The target is the N-acetylmuramoyl-L-alanine amidase AmiC, shown here as this sequence: MLLILLLGVVLMNQSRPKKSAYLVLDPGHGGRDPGAVDPNSGTRESDLNLAQALTLKEYLVALGYTVGFTRTTDVFVPLAERTRMAQAQGARVFVSVHHDTPTAPGPGVYYSAHPLSRSLAERIAAVLRGAWVRPSSASRFGRLYIDDFPGPAVLVEFGPTRPVSREERIARAQAVASPIASYVQEVVV

The starting design is a 63-residue helical minibinder: MEKIKKAFDRLEELLAQGRMSMEAQEIYEELIIFLDEEAPKLTPEQRAAIERRLKEIRQRYGI

Predicted structure:
Amino acid sequence: MLLILLLGVVLMNQSRPKKSAYLVLDPGHGGRDPGAVDPNSGTRESDLNLAQALTLKEYLVALGYTVGFTRTTDVFVPLAERTRMAQAQGARVFVSVHHDTPTAPGPGVYYSAHPLSRSLAERIAAVLRGAWVRPSSASRFGRLYIDDFPGPAVLVEFGPTRPVSREERIARAQAVASPIASYVQEVVV
Amino acid sequence: MEKIKKAFDRLEELLAQGRMSMEAQEIYEELIIFLDEEAPKLTPEQRAAIERRLKEIRQRYGI
Repeated sequence: MLLILLLGVVLMNQSRPKKSAYLVLDPGHGGRDPGAVDPNSGTRESDLNLAQALTLKEYLVALGYTVGFTRTTDVFVPLAERTRMAQAQGARVFVSVHHDTPTAPGPGVYYSAHPLSRSLAERIAAVLRGAWVRPSSASRFGRLYIDDFPGPAVLVEFGPTRPVSREERIARAQAVASPIASYVQEVVV
Repeated sequence: MEKIKKAFDRLEELLAQGRMSMEAQEIYEELIIFLDEEAPKLTPEQRAAIERRLKEIRQRYGI
């Protein structure tokens, strides 16, 4: 039995390209913290964030990346724990997944104070229609918790907190997965 | 309940100053953790009141 398992692992490794960067996706809010809530539909930002992150994971895994999470269900995770969890998982890049207020005009990307983060944010924003790019210092706190991650880190506002179709969620994940993968290959590896 | 009322009052005081500070964030997270851990000790009415006040604060201050 052990030899069969070892042989299976060896065969699997030989058949897969290795893209060694480890990424963590951080679905913002969760549990009793819903984030923004659309007053018209009751749509919770925390649910949109989780669905978007899970869909994005599928495309990143298909491209050969190891992808971890701060949460995979509807639970509350304090901000300080999010970056600690990413570090504990050995993450090289931290991508926080958010949606903006229900009335926000479009998507955007905050980048952390880490010197390599702006390039990642710009690549993601280039594929999100009309997206802004801002430093974490431009947020209402003058910083964001992504600044506590010791590597490249961004916070993506995928769009306003309103109902998002499966098709739009998939389109956003497909669009964003490619620049993240390119960044990891060029900058992290 | 008196500690909870004080926490809500302090949170709203900070948010009314037009700033989301680290103190405000910590109080907000403590209220959520309190609900997760202490809900069995509360009546359904008490739980609903706390949840309603959180919702009102989120709406009023955009948090």

No experiment stands behind what follows: every structure and binding verdict is computed.

The binder's second helix supplies most of the interface. Its Q25, E29, I32 and I33 lie against a nonpolar patch formed by target F76, P78 and L79, while its Y28 hydrogen-bonds to target D33. Binder D36 and, from the third helix, E51 form salt bridges with target R32. In a binder loop, M20 rests on target F141. Each mutant is made from the baseline, the best design so far.

Problem: Binder E29 touches target F76 and P78 and hydrogen-bonds to the backbone of target L79. Does the E29D mutant lose predicted affinity?

Solution: Yes, it is predicted to lose a great deal. No reliable pose emerges. The shorter acid may reach L79 less easily in this particular sequence, but there are no contacts to confirm that.

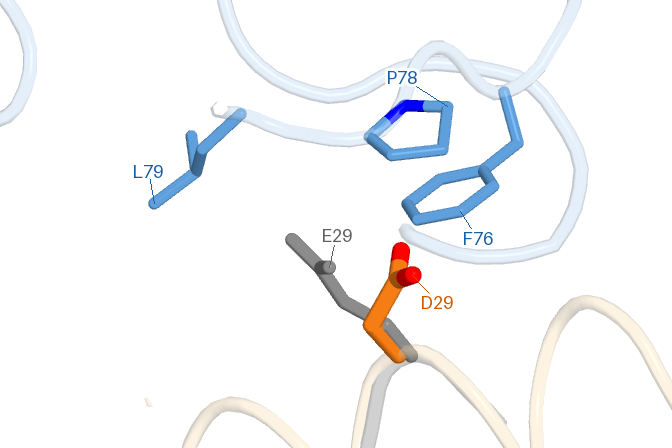
E29D overlaid on the baseline pose near target F76, P78 and L79, with the old side chain gray, the new orange and target residues blue. In every panel, a dashed line is a polar contact in that particular model; the discussion ignores those that don't recur across predictions.

Problem: Binder M20 touches target F141, E29 meets the nonpolar patch, and I32 contacts target R32, D33 and F76. Is predicted binding better, worse or the same with M20L, E29K and I32L?

Solution: Far worse, and the binder cannot be placed with confidence. Lysine cannot accept a hydrogen bond as glutamate does, which may matter, but no single change can be blamed.

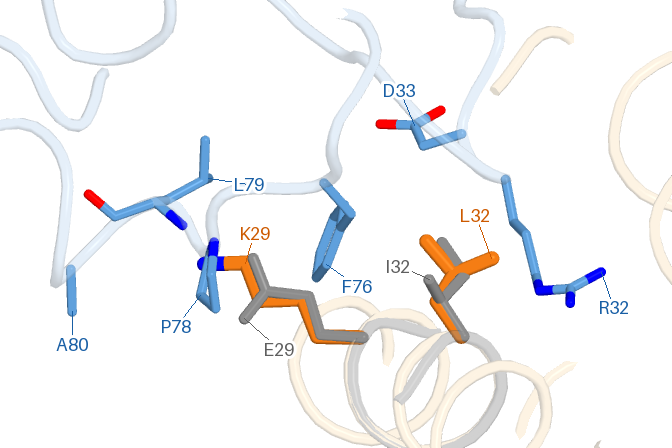
E29K and I32L overlaid on the baseline pose near target R32, D33, F76 and L79.

Problem: Binder R47, in the third helix, has no lasting target contact. Determine whether R47E retains, exceeds or falls short of the baseline's predicted binding.

Solution: It exceeds it in the prediction. E47 joins binder D36 and E51 in pairing with target R32, so replacing a positive charge with a negative one probably suits this site. R47E is carried forward.

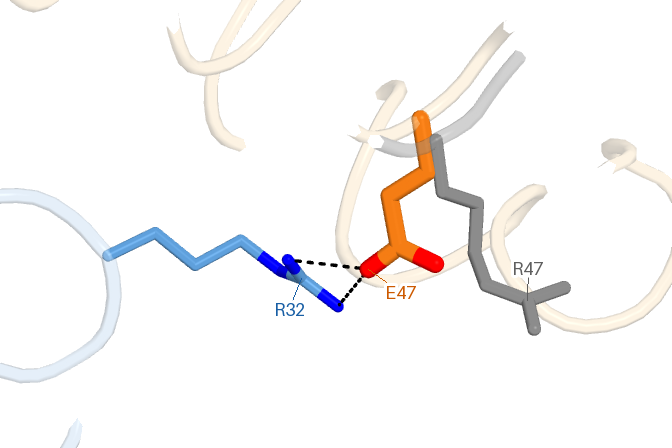
R47E beside target R32.

Problem: Binder M20 rests on target F141, E29 bonds to target L79, and D36 pairs with target R32. Where does a mutant with M20E, E29K and D36E stand relative to the baseline?

Solution: Far behind in predicted binding, with no dependable pose. E29K is again a suspect, though the other changes could also hurt.

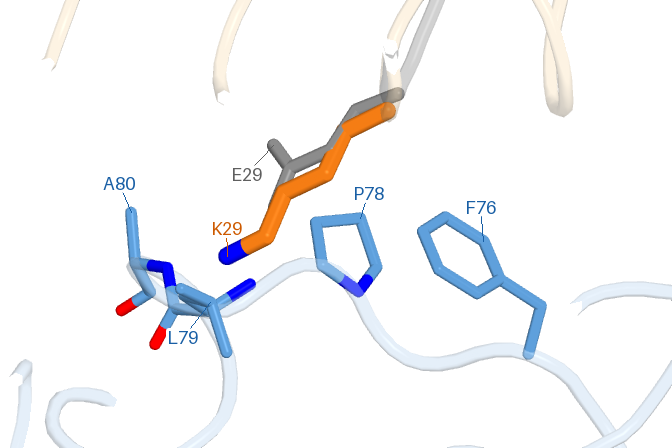
E29K overlaid on the baseline pose near target F76, P78 and L79.

Problem: Binder E47 and E51 pair with target R32, and the backbone of binder Y61 hydrogen-bonds to target R140. Would E47P, E51M and Y61E tighten or loosen the grip?

Solution: Loosen it, by prediction. E61 adds a salt bridge to target R140, but P47 loses contact, M51 merely lies against target R32, and binder R58 loses a hydrogen bond to that arginine's backbone. These losses probably outweigh the gain, and proline may also disturb the helix.

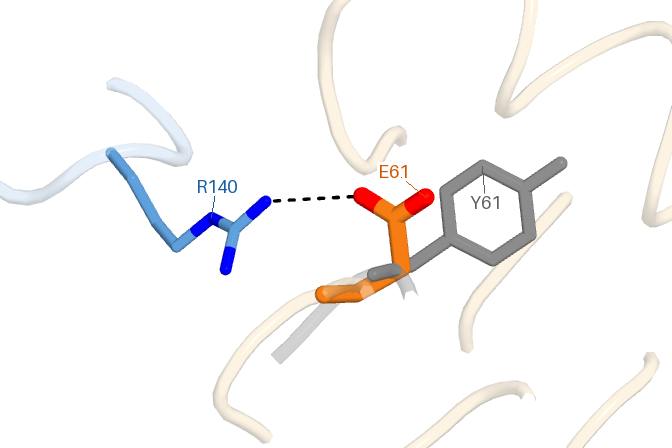
Y61E beside target R140.

Problem: Binder M20 touches target F141, E29 bonds to target L79, and E37 has no regular partner. Does the mutant with M20K, E29D and E37K lose predicted affinity?

Solution: No, predicted affinity is roughly preserved, and the baseline stays. D29 keeps the glutamate's contacts, while K20 and K37 make no lasting ones. Binder L15, M22 and I33 gain contacts with target F141, R143 and P78, respectively, perhaps offsetting the loss of M20's packing and binder R58's hydrogen bond. The cost of E29D apparently depends on context.

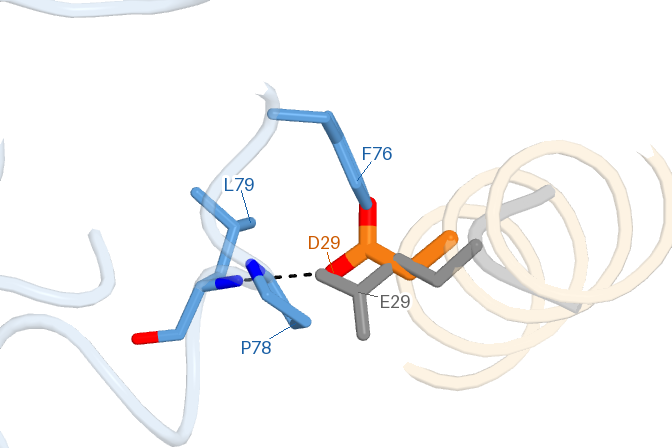
E29D beside target F76, P78 and L79.

Problem: Binder R58 lies against target P34 and hydrogen-bonds to the backbone of target R32. Is R58M predicted to bind better, worse or the same?

Solution: Worse. M58 still touches P34, but its side chain cannot donate the hydrogen bond, a plausible cost when nothing is gained in return.

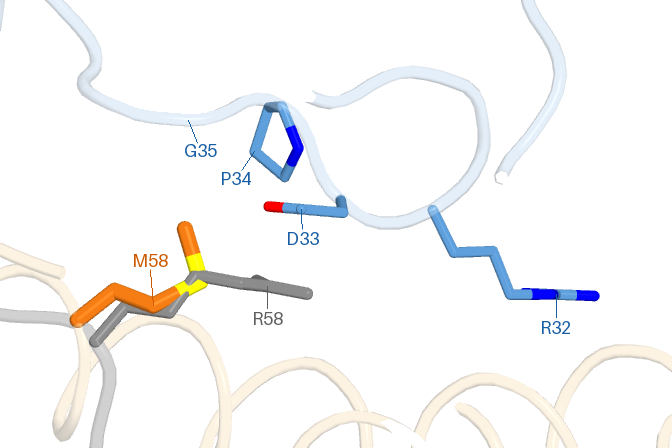
R58M beside target R32, D33, P34 and G35.

Problem: Binder M20 touches target F141, while Q25 and E29 both contact target L79. Determine whether M20K, Q25M and E29D together retain, exceed or fall short of the baseline's predicted binding.

Solution: They are predicted to exceed it by far. Binder L15, K20, M22 and M25 gather around target F141, and binder S21 forms a backbone-to-backbone hydrogen bond with it. K20 also touches target G142 and bonds to the backbone of target S139. D29 keeps the old contacts, though binder R58 loses its hydrogen bond.

Enclosing the aromatic ring probably drives the gain. Q25M is a tempting explanation, but the earlier mutant with M20K and E29D also carried E37K, so its effect is not isolated. All three changes enter the baseline.

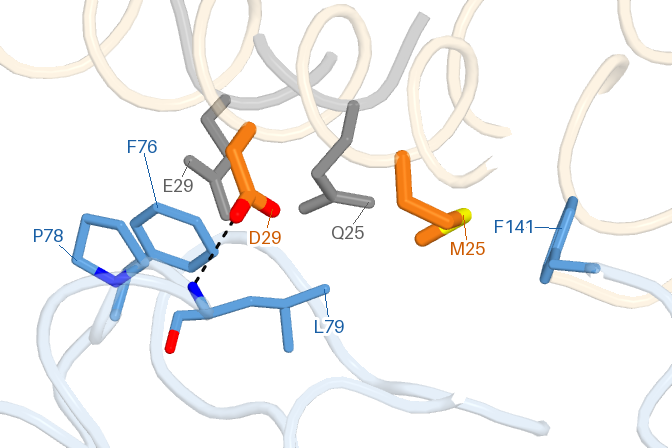
E29D and Q25M beside target F76, P78, L79 and F141.

Problem: Binder L15, in the first helix, leans on target F141. Where does L15I stand relative to the new baseline?

Solution: Far behind in predicted binding. I15 loses the ring, and the binder loop's hydrogen bonds to target S139 and F141 disappear, although binder K20 and M25 gain contacts with target R140 and L79. Isoleucine branches nearer the backbone and probably fits poorly here.

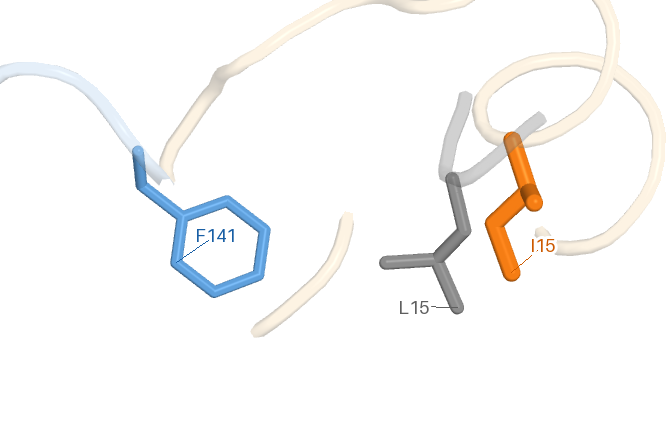
L15I beside target F141.

Problem: Binder D29 bonds to target L79, I32 touches target R32 and F76, and E47 pairs with that same arginine. Would D29T, I32Y and E47I tighten or loosen the grip?

Solution: Loosen it sharply, the prediction says, leaving no trustworthy pose. Removing two acids or crowding in a tyrosine could each contribute.

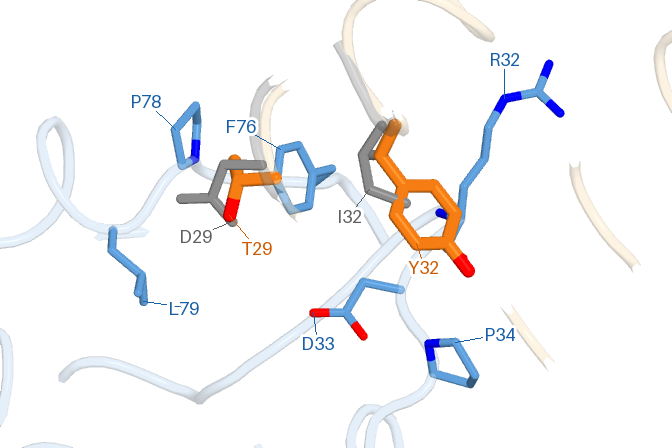
D29T and I32Y overlaid on the baseline pose near target R32, F76, P78 and L79.

Problem: Binder E47 forms a salt bridge with target R32. Does the E47L mutant lose predicted affinity?

Solution: Yes, the predicted loss is large. L47 only grazes R32, suggesting that the charge matters. The distant binder loop also loses its hydrogen bonds and binder M22 leaves target F141; new packing by binder M25 and I63 does not compensate.

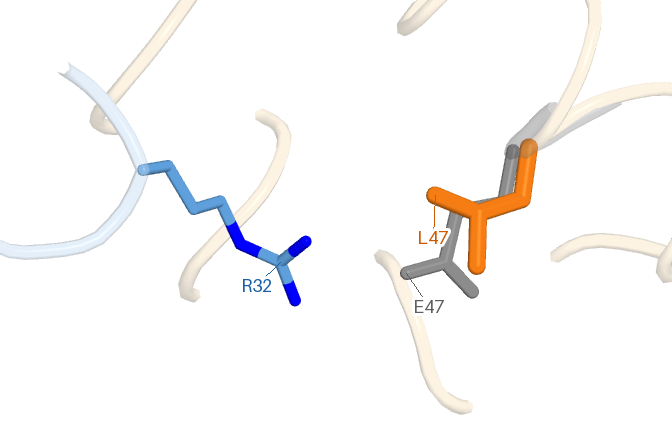
E47L beside target R32.

Problem: Binder K20 contacts target S139, F141 and G142, while D36 pairs with target R32 and A39 just brushes it. Is predicted binding better, worse or the same with K20F, D36F and A39G?

Solution: Far worse, with no convincing placement. The phenylalanines cannot make the old polar contacts and glycine may weaken the helix, but their effects cannot be separated.

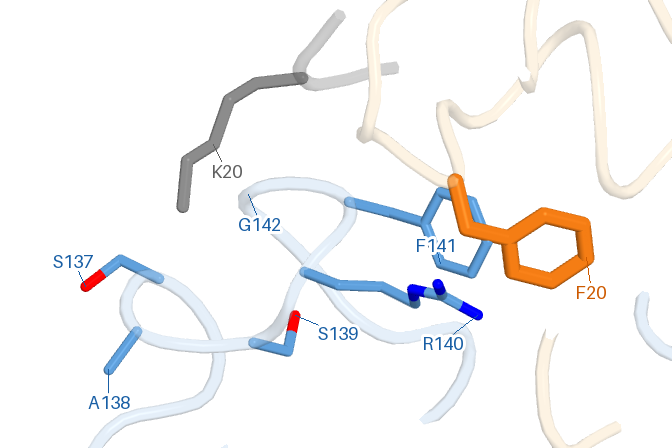
K20F overlaid on the baseline pose near target S139, R140, F141 and G142.

Problem: Binder D36 makes a salt bridge with target R32. Determine whether D36Y retains, exceeds or falls short of the baseline's predicted binding.

Solution: It falls far short in the prediction, and no clear pose remains. A bulky neutral ring is probably a poor substitute for a compact acid beside this arginine.

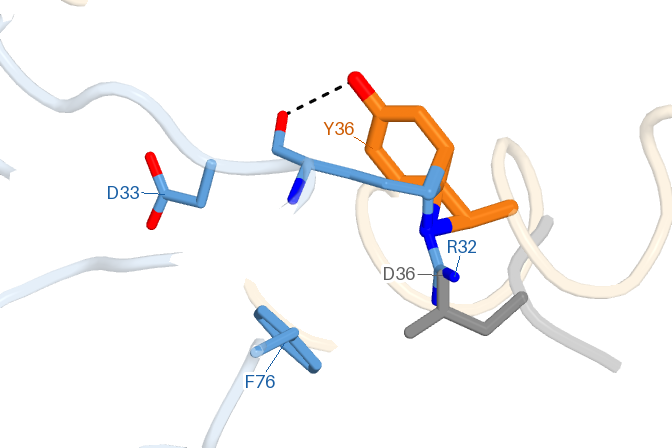
D36Y overlaid on the baseline pose near target R32, D33 and F76.

Problem: Binder K20 lies along target F141 and G142 and bonds to the backbone of target S139. Where does K20V stand relative to the baseline?

Solution: Far behind in computed binding. V20 touches only F141, and binder L15 and S21 lose their hold on that residue. Valine lacks lysine's reach and hydrogen-bonding tip, which seem to steady this arrangement.

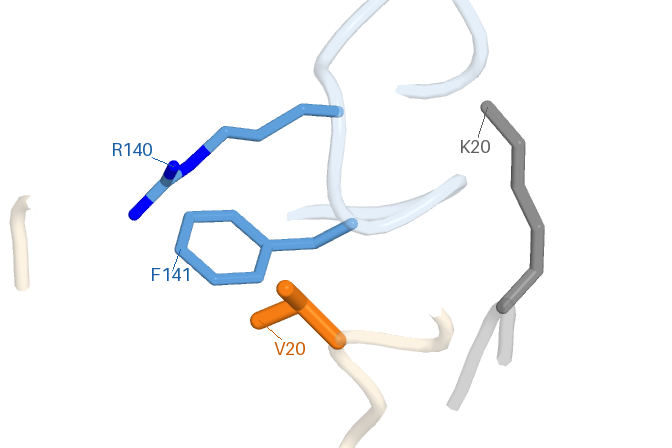
K20V near target R140 and F141, with the baseline overlaid on the mutant's pose.

Problem: Binder Y28 rests against target D33 and hydrogen-bonds to it. Would Y28R tighten or loosen the grip?

Solution: Loosen the modelled grip greatly. R28 forms a salt bridge with D33, yet the binder loop loses its hydrogen bonds and its contact with target G142. The tyrosine ring may help orient the binder, though local contacts do not explain these distant losses.

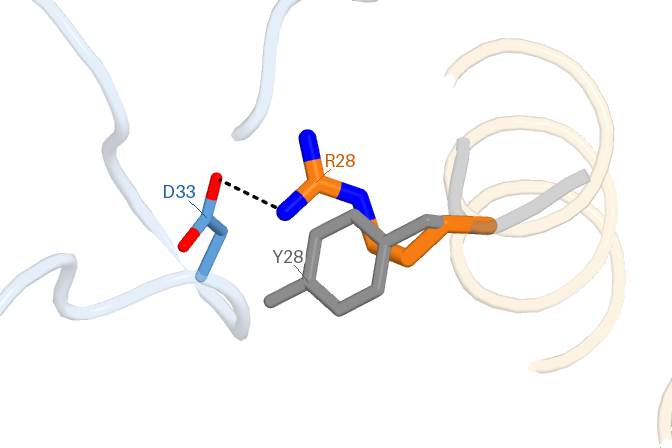
Y28R beside target D33.

Problem: Binder A39 only skims target R32. Does the A39K mutant lose predicted affinity?

Solution: Yes, predicted affinity drops steeply. K39 puts a positive charge near R32, and the binder loop again loses its hydrogen bonds. Repulsion may shift the whole binder.

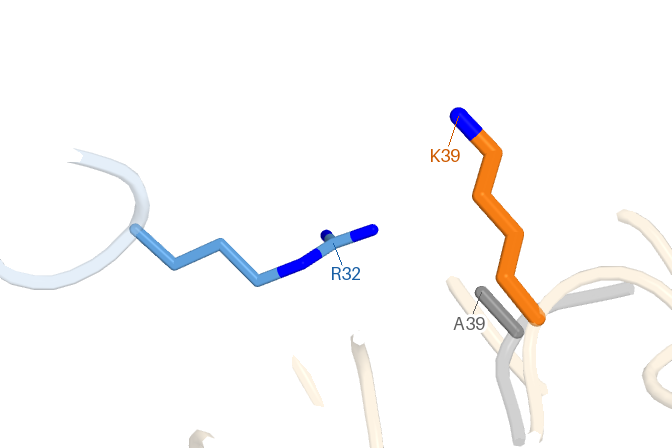
A39K beside target R32.

Problem: Binder E51 pairs with target R32. Is E51R predicted to bind better, worse or the same?

Solution: Far worse, with no settled pose. Reversing the charge probably turns attraction into repulsion.

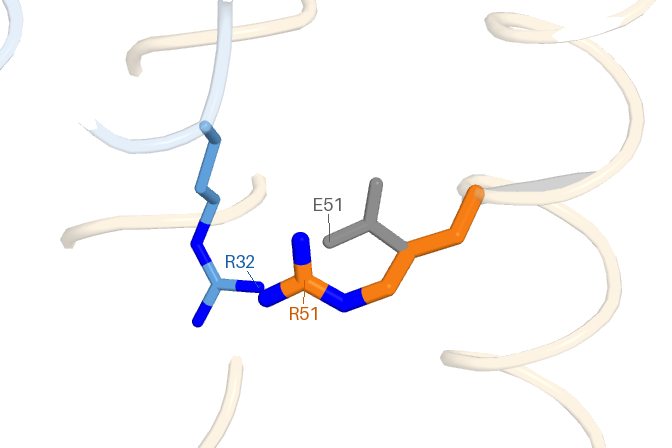
E51R overlaid on the baseline pose near target R32.

The best design carries M20K, Q25M, E29D and R47E, has a confidently modelled interface, and is predicted to bind far better than the start: MEKIKKAFDRLEELLAQGRKSMEAMEIYDELIIFLDEEAPKLTPEQEAAIERRLKEIRQRYGI

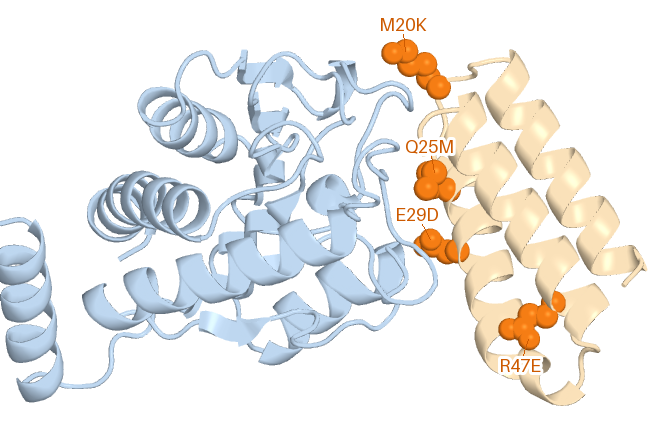
The final complex, with the target pale blue, the binder pale orange and side chains that differ from the start as orange spheres.

The predictions favor acids at binder positions 36, 47 and 51 around target R32, with a small neutral residue at 39. Around target F141, they favor leucine at binder position 15, methionines at 22 and 25, and lysine at 20, with the backbone of binder S21 close enough to hydrogen-bond.

Between these sites, the favored binder keeps Y28 against target D33, I32 and I33 on the nonpolar patch, and an acid at 29 bonding to the backbone of target L79, with aspartate suitable only in some contexts. The predictions argue against placing positive charge beside target R32, trading its acidic partners for hydrophobic residues, or putting beta-branched side chains at binder positions 15 and 20. A new salt bridge is not expected to help if established contacts are lost along with it.